Biochemist: How does the starting nanobody sit on its target, a TrmB N-terminal domain-containing transcription regulator from Thermofilum?

Target: MSEFRDAVEVLRKLGFSDYEAKAYAALLAMGELTPREISSATNIPYTKVYDALKKLEARGWAMVVSRSPLVYAPKKVEEAIAIEKRKIEERLKEAEEKLKTLEKAGSVATGIYVIRNFTALIKAIRNLLADSSEVYMVISSERLFENIKSLVSKGKIKGVIDIDMQAPRYGEWRKAQLNSPLDIIIADSSKLILHFSLLSLHEKTSGVLVLDREIASAATEYFMRIWKNAENPGMAESI

Starting binder: QVQLVESGGGLVQPGRSLRLSCAASGYIYLIGLAAWYRQAPGKQRELVASINLEDSTNYADSVKGRFTISRDNGKNTVYLQMNSLKPEDTAVYYCNVGLGNYWGQGTQVTVSS

Here is the predicted structure of the unmutated complex.
């Protein structure tokens, strides 16, 4: 019966054993049942039905309504789901608390992560931009800029690009003759990505992700000095 | 209150077929366990066929390969397809639903020349 099979499959995805799922679905379909009646209505062996019902009762999804003879009833679906929601929420809260404690105990690293290739660099920048409300950029690499400029579509953006590059339509941009081999993307004064556009010491290193507020703040001060000295693009000479 | 109405019985010649229907009415939304029983004159009522929630079927040895139980939950109806009927199949056939809680009044099947 398709309705029964669908119910069993959904319950198994919620972590019920096969026999638990079949027993609960039988109770929903037929109402109050004895263990023998559940075994007759399903392919659950009689020797396994009692254990499945005890587990359902312990989970709060079935209840005993008589003991002579032994009769079970299903918890209503809405109430049973509410029980599971509460349990899952409690587990997630406890997991977060204990995992954060372990994270602290592990001695916090500086939050500096090597980015090993250009594809990973673009992904890191995409994620940084997606999660941020204020972004500052200094970009001298045309290759990098061409790969990320379409990602500049929201938030407060200030950027300095090389004099030979074209600013995107979105954001506030200035131009300067950039003599540094360093591209910088700073998000929310709390994290940044560095790209070494002219450095080729190792083929396996394209940049660094820094998740450190003090370093990001220092980088922000550096950006502001470059920003102040950069040419204002308000020269409508570009027609 | 659940009411069961059997239909499809009658007089037929040996080797012919009949299809019995059992329509359930009232507060029964799903026929999870259903069975057909029969009772011949002077004999005890015997299980002919059953079907459970998982579509597992059981048949009496005397009808295996000739009879087929099925159900349509959308119509709240259980069927018994009876092929290659024999005089020994002559009986009153009863529908049973809900693990013996609900019985029909029966329908006569007579197989005779």
């Amino acid at each position: 019966m398709s309705e029964f099979r669908d119910a069993v499959e959904v319950l198994r995805k919620l972590g019920f054993s096969d026999y638990e799922a079949k027993a609960y679905a039988a109770l929903l379909a037929m109402g109050e049942l004895t263990p023998r009646e559940i075994s007759s209505a399903t392919n659950i062996p009689y020797t396994k039905v009692y254990d499945a019902l005890k587990k359902l009762e312990a989970r709060g999804w079935a209840m005993v309504v008589s003991r002579s003879p032994l009769v079970y009833a299903p918890k209503k679906v809405e109430e049973a789901i509410a029980i599971e929601k509460r349990k899952i929420e409690e587990r997630l809260k406890e997991a977060e608390e204990k995992l954060k404690t372990l994270e602290k105990a592990g001695s916090v690293a500086t939050g500096i992560y090597v980015i090993r290739n250009f594809t990973a660099l673009i992904k890191a920048i995409r994620n940084l931009l997606a999660d941020s409300s204020e972004v500052y950029m200094v970009i001298s690499s045309e290759r990098l800029f061409e790969n990320i400029k379409s990602l500049v579509s929201k938030g407060k953006i200030k950027g300095v690009i090389d004099i030979d590059m074209q600013a995107p339509r979105y954001g506030e941009w200035r131009k300067a003759q950039l003599n540094s081999p360093l591209d910088i993307i700073i998000a929310d004064s709390s994290k940044l990505i560095l790209h070494f556009s002219l450095l080729s010491l190792h083929e396996k290193t394209s940049g660094v992700l820094v998740l450190d507020r003090e370093i990001a703040s220092a980088a922000t001060e550096y950006f502001m000095r470059i920003w102040k000295n950069a040419e204002n693009p308000g020269m409508a000479e570009s027609i | 209150q659940v009411q069961l109405v059997e239909s499809g019985g009658g007089l037929v010649q040996p080797g012919r077929s009949l299809r019995l229907s059992c329509a359930a009415s009232g507060y029964i939304y799903l026929i999870g366990l259903a069975a057909w029983y029969r009772q011949a004159p002077g004999k005890q009522r015997e299980l002919v066929a059953s079907i459970n929630l998982e579509d597992s079927t059981n048949y009496a040895d005397s009808v295996k390969g000739r009879f087929t139980i099925s159900r349509d939950n959308g119509k709240n109806t259980v069927y018994l397809q009876m092929n290659s009927l024999k005089p020994e199949d002559t009986a009153v056939y009863y529908c049973n639903v809900g693990l013996g809680n609900y019985w029909g009044q029966g329908t006569q099947v007579t197989v005779s020349s």

Structural biologist: All structures and binding outcomes here are computed, not measured. Numbering is sequential along each chain, not an antibody scheme.

The binder's CDR2 meets a patch of helices and loops. Its Leu53 nestles among nonpolar target side chains, while its Glu54 and Asp55 pair with target Lys22 and Arg5. CDR1, CDR3 and the framework add contacts nearby.

Biochemist: Binder Glu54, besides that salt bridge, touches target Phe4 and Thr42 and hydrogen-bonds to the Asn43 backbone. Tighter or looser binding after Glu54Asp?

Structural biologist: Far looser, by prediction, with no reliable placement on the target. Aspartate keeps the charge but is one carbon shorter, so reach probably matters.

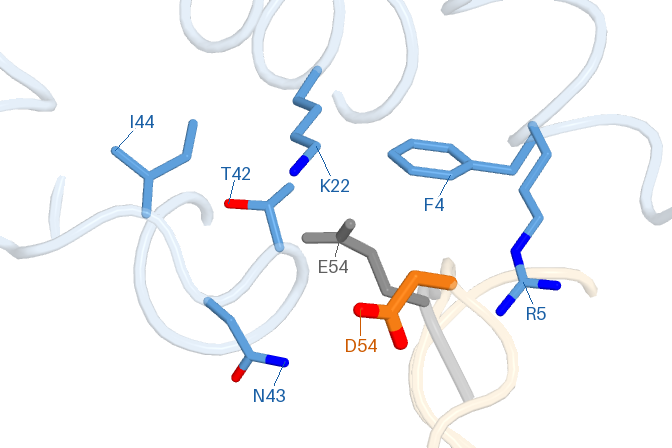
Glu54Asp near target Lys22 and Asn43, with the old side chain gray, the new one orange and target residues blue. Each close-up shows one of several predicted models, with close polar atoms joined by dashes; a bond that most other predictions lack is treated as absent in the text.

Biochemist: Binder Asp55 engages target Arg5 and the Met1 backbone. Should Asp55Leu be considered a gain-of-binding variant?

Structural biologist: No, it loses predicted binding. Leucine rests against target Met1 but makes neither polar bond, which likely explains the drop. Binder Arg71 also leaves Met1.

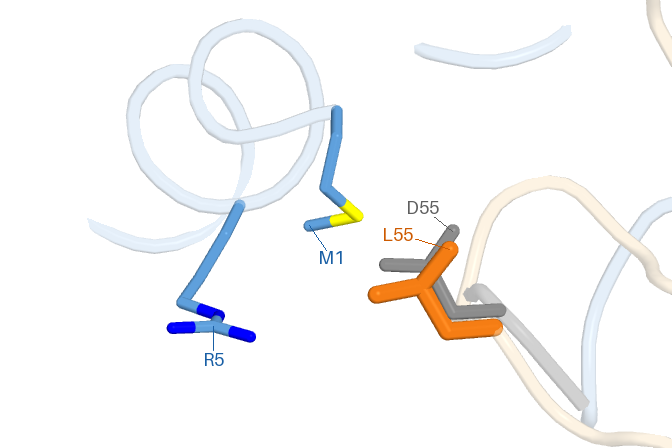
Asp55Leu beside target Met1 and Arg5.

Biochemist: In CDR3, Gly98 only grazes target Met30. Gly98His: good idea or bad idea?

Structural biologist: Good idea; predicted affinity rises, making this the incumbent, our best so far. Histidine lies against target Met30 and Leu33 and hydrogen-bonds to Glu37, apparently filling unused space. CDR1 also gains contacts with target Ala29 and Gly31, though binder Asn73 and Leu99 lose some.

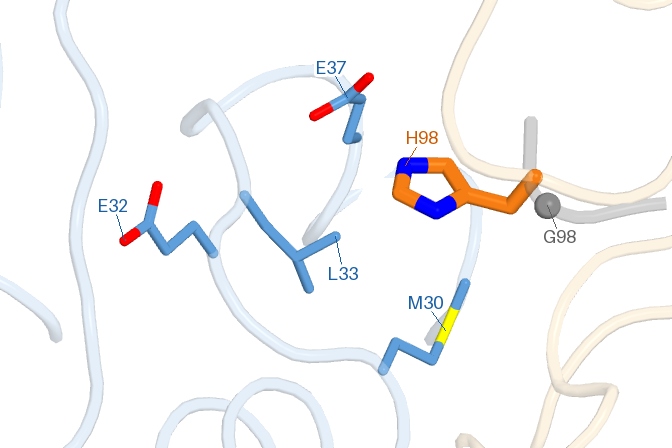
Gly98His with target Met30, Leu33 and Glu37.

Biochemist: Binder Leu53 sits among target Met1, Phe4, Ala26, Met30 and Ala41. Tell me whether Leu53Arg binds better or worse than the incumbent.

Structural biologist: Much worse, the prediction says, and no convincing complex forms. This greasy pocket probably cannot accommodate a long, charged side chain.

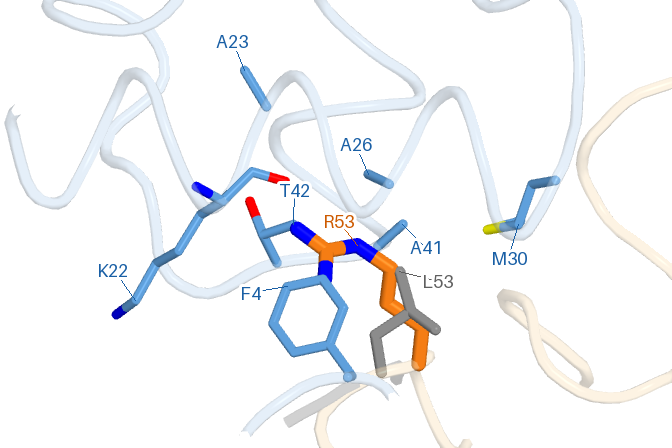
Leu53Arg laid onto the earlier design's pose, among target Phe4, Ala26, Met30 and Ala41.

Biochemist: Binder Ile28 has no lasting contact, Leu30 touches target Met1 and Ala29, and binder Ser56 hydrogen-bonds to target Asn43. Do Ile28Lys, Leu30Ser and Ser56Thr together make it stick better?

Structural biologist: Yes, modelled binding improves, and all three carry forward. Ser30 and Thr56 keep the old contacts, Lys28 makes no steady ones, and binder Tyr29 leaves target Ala29. That doesn't explain the gain, and no single substitution can take credit.

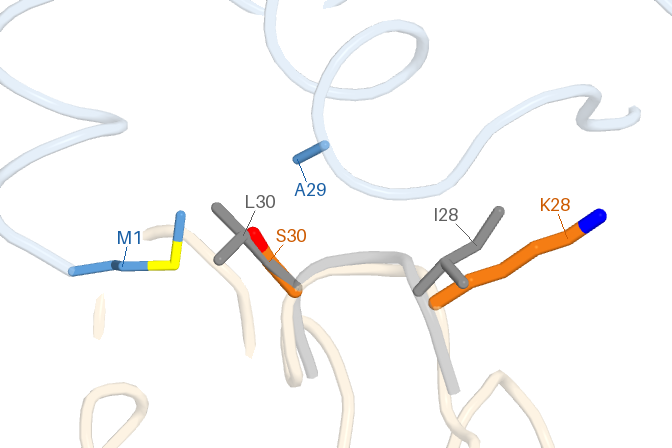
Leu30Ser and Ile28Lys, with target Met1 and Ala29.

Biochemist: Binder Ile31 has no consistent partner on the target. Tighter or looser with Ile31Leu?

Structural biologist: Neither, really, as computed, so Ile31 stays. Leucine doesn't engage the target either, and the contacts added elsewhere seem to count for little.

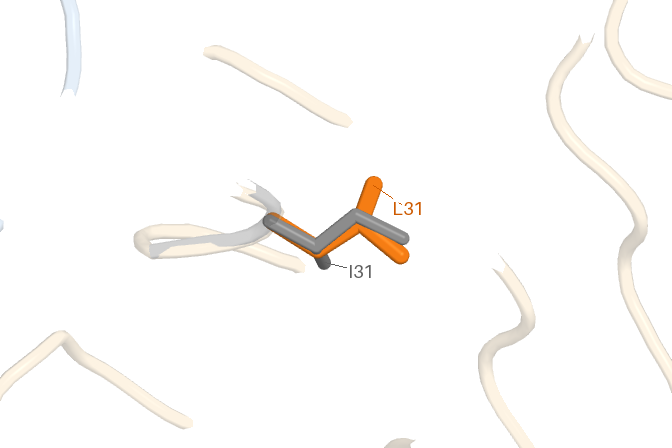
Ile31Leu, with no target residue close enough to draw.

Biochemist: Binder Asn52 touches target Ala41 and hydrogen-bonds to Asn43 and the Thr42 backbone. Does Asn52Ser count as a gain?

Structural biologist: No, a large loss is predicted. Serine still touches Ala41, but both hydrogen bonds vanish. Its short hydroxyl presumably cannot span what the amide did.

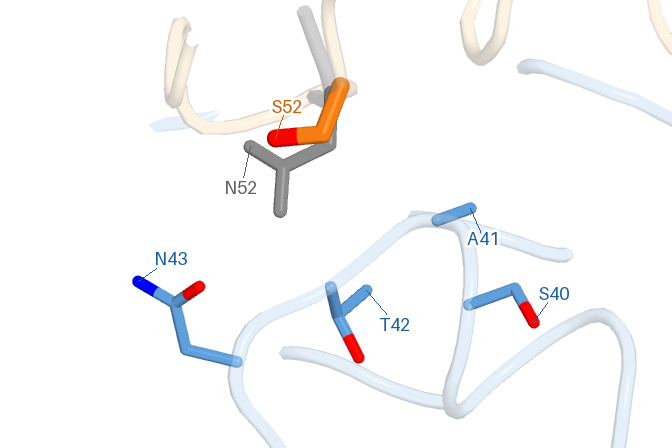
Asn52Ser beside target Ala41, Thr42 and Asn43.

Biochemist: Back to binder Leu53, in the pocket by target Phe4 and Ala26. Is Leu53Phe a good or bad idea?

Structural biologist: Bad idea; expected binding drops steeply. The ring keeps most pocket contacts but trades target Ala26 for Ala29, and binder Ser30 loses its hold on Ala29. Phenylalanine is hydrophobic too, so its size or shape is the likely problem.

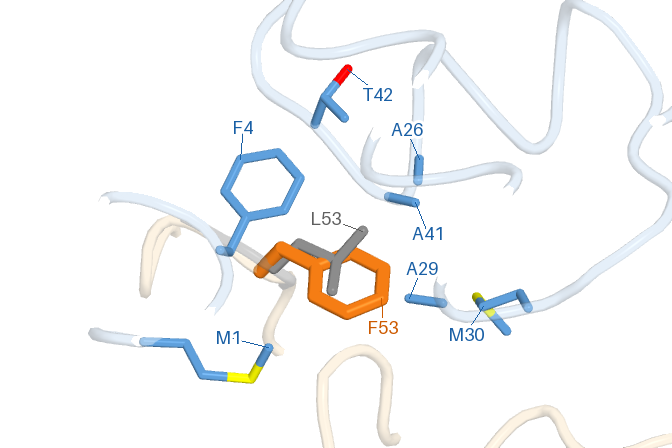
Leu53Phe among target Phe4, Ala26, Ala29 and Met30.

Biochemist: Binder Tyr29 lies against target Met30 and Gly31, binder Ser30 shares a backbone hydrogen bond with target Ala29, and Leu53 fills the pocket. Is Tyr29Ser with Ser30Pro and Leu53Thr better or worse than the incumbent?

Structural biologist: Far worse in the prediction, without a dependable pose. Proline lacks a backbone NH to donate, and the other substitutions remove nonpolar surface. Any of them could be responsible.

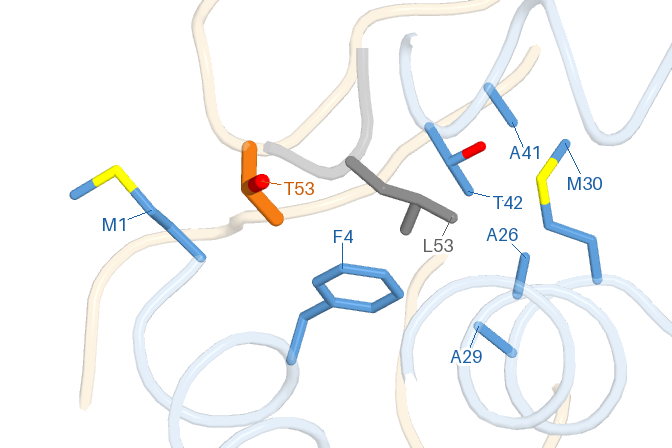
Leu53Thr among target Phe4, Ala26, Met30 and Ala41.

Biochemist: Binder Asn52 still bonds to target Thr42 and Asn43. In your view, does Asn52Ala make the nanobody stick better?

Structural biologist: No, predicted binding is much worse, and the binder's placement becomes uncertain. Together with the serine result, this suggests the amide's hydrogen bonds are important.

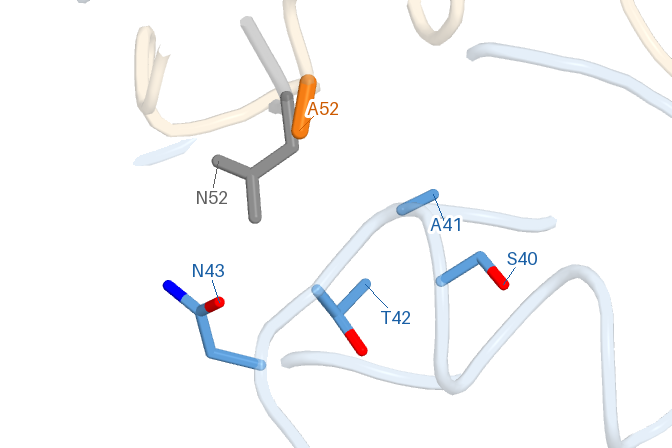
Asn52Ala near target Ala41, Thr42 and Asn43.

Biochemist: The binder's own Leu33, in CDR1, rests on target Ser40 and Ala41. Tighter or looser after Leu33His?

Structural biologist: Tighter, as modelled, and it becomes the incumbent. Histidine only brushes target Met30 and Ser40. However, binder His98 gains a hydrogen bond to the target's Met30 backbone, and binder Leu99 reaches target Ala41. The benefit may be indirect, through how CDR3 settles.

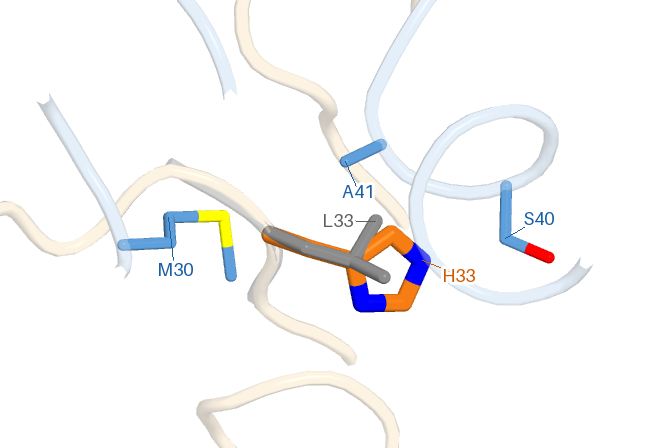
Leu33His with target Met30, Ser40 and Ala41.

Biochemist: Binder His98 now both touches and hydrogen-bonds to target Met30. Should His98Tyr be considered a gain-of-binding variant?

Structural biologist: No, it loses heavily in predicted binding. Tyrosine bonds to the backbones of target Met30 and Glu32 and touches target Leu33, while binder Leu99 leaves target Ala41. Those contacts hardly explain so large a loss; perhaps the bigger ring displaces CDR3.

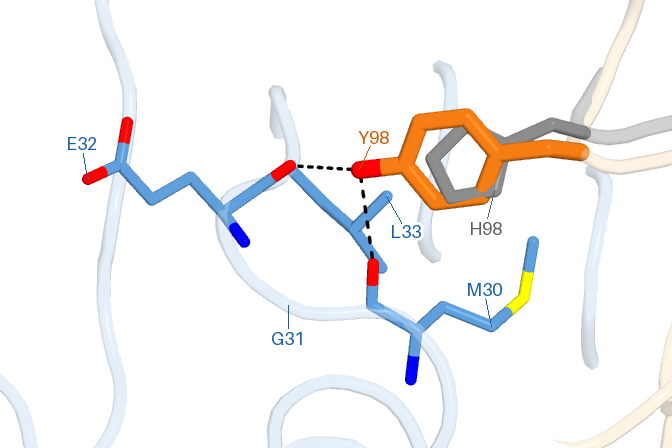
His98Tyr beside target Met30, Glu32 and Leu33.

Biochemist: Binder Gly32 skims target Met30 and Ala41, binder Tyr29 still meets target Met30 and Gly31, and Leu53 occupies the pocket. Tyr29Ile, Gly32Thr and Leu53Tyr together: good idea or bad?

Structural biologist: Bad idea; computed binding falls sharply, and no trustworthy pose emerges. An oversized ring at 53 would fit the phenylalanine result, but the three effects can't be separated.

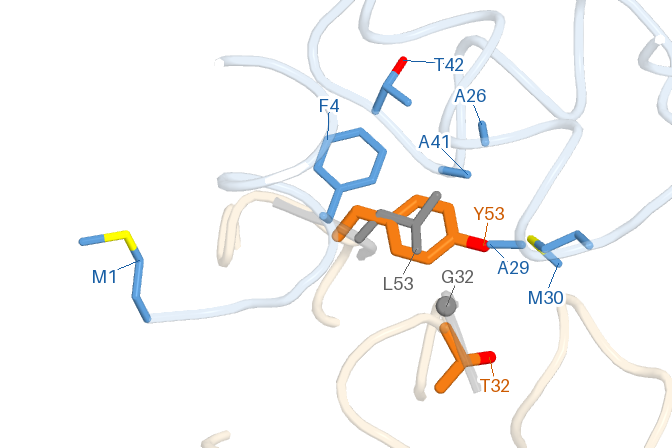
Leu53Tyr and Gly32Thr with target Phe4, Met30 and Ala41.

Biochemist: Take binder Gly32 alone, with its faint touch on target Met30 and Ala41. Does Gly32Phe leave binding better or worse than the incumbent's?

Structural biologist: Much worse, by prediction. The ring reaches target Met1, Ala29 and Met30, but binder Tyr29 loses its contacts and binder Ser30 leaves Met1. The added bulk probably pushes the neighbouring part of CDR1 away.

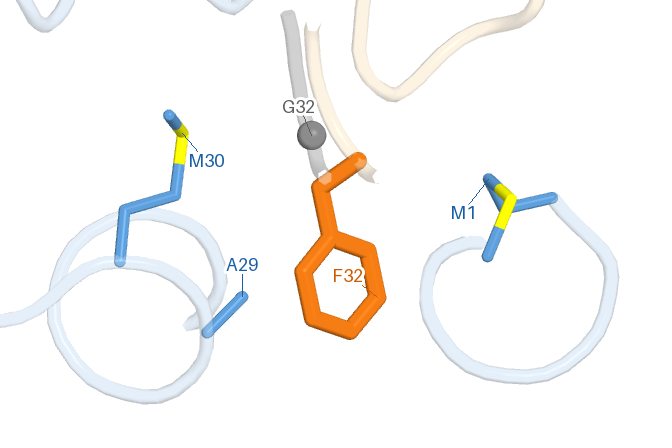
Gly32Phe against target Met1, Ala29 and Met30.

Biochemist: Which design comes out best overall?

Structural biologist: The one carrying Ile28Lys, Leu30Ser, Leu33His, Ser56Thr and Gly98His. It is predicted to bind far better than the start, with a confidently modelled interface.

Final binder: QVQLVESGGGLVQPGRSLRLSCAASGYKYSIGHAAWYRQAPGKQRELVASINLEDTTNYADSVKGRFTISRDNGKNTVYLQMNSLKPEDTAVYYCNVHLGNYWGQGTQVTVSS

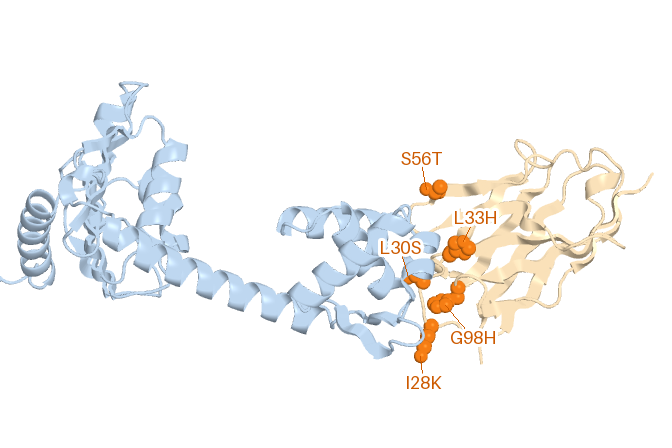
The final complex, target pale blue and binder pale orange, with side chains that differ from the start as orange spheres.

Biochemist: So what does this target want from a binder?

Structural biologist: The predictions favor a closely fitted CDR2. That means asparagine at 52 for target Thr42 and Asn43, leucine at 53 for the nonpolar pocket, glutamate at 54 to reach target Lys22, and aspartate at 55 for target Arg5. A hydroxyl side chain at 56 keeps the bond to Asn43.

Around target Met30, they favor histidines at binder positions 33 and 98 and glycine at 32, with the binder's Tyr29 and Ser30 lying against the surface. They disfavor shortening binder residues 52 or 54, charge or an aromatic ring at 53, leucine at 55, and large rings at 32 or 98, even when those rings add contacts.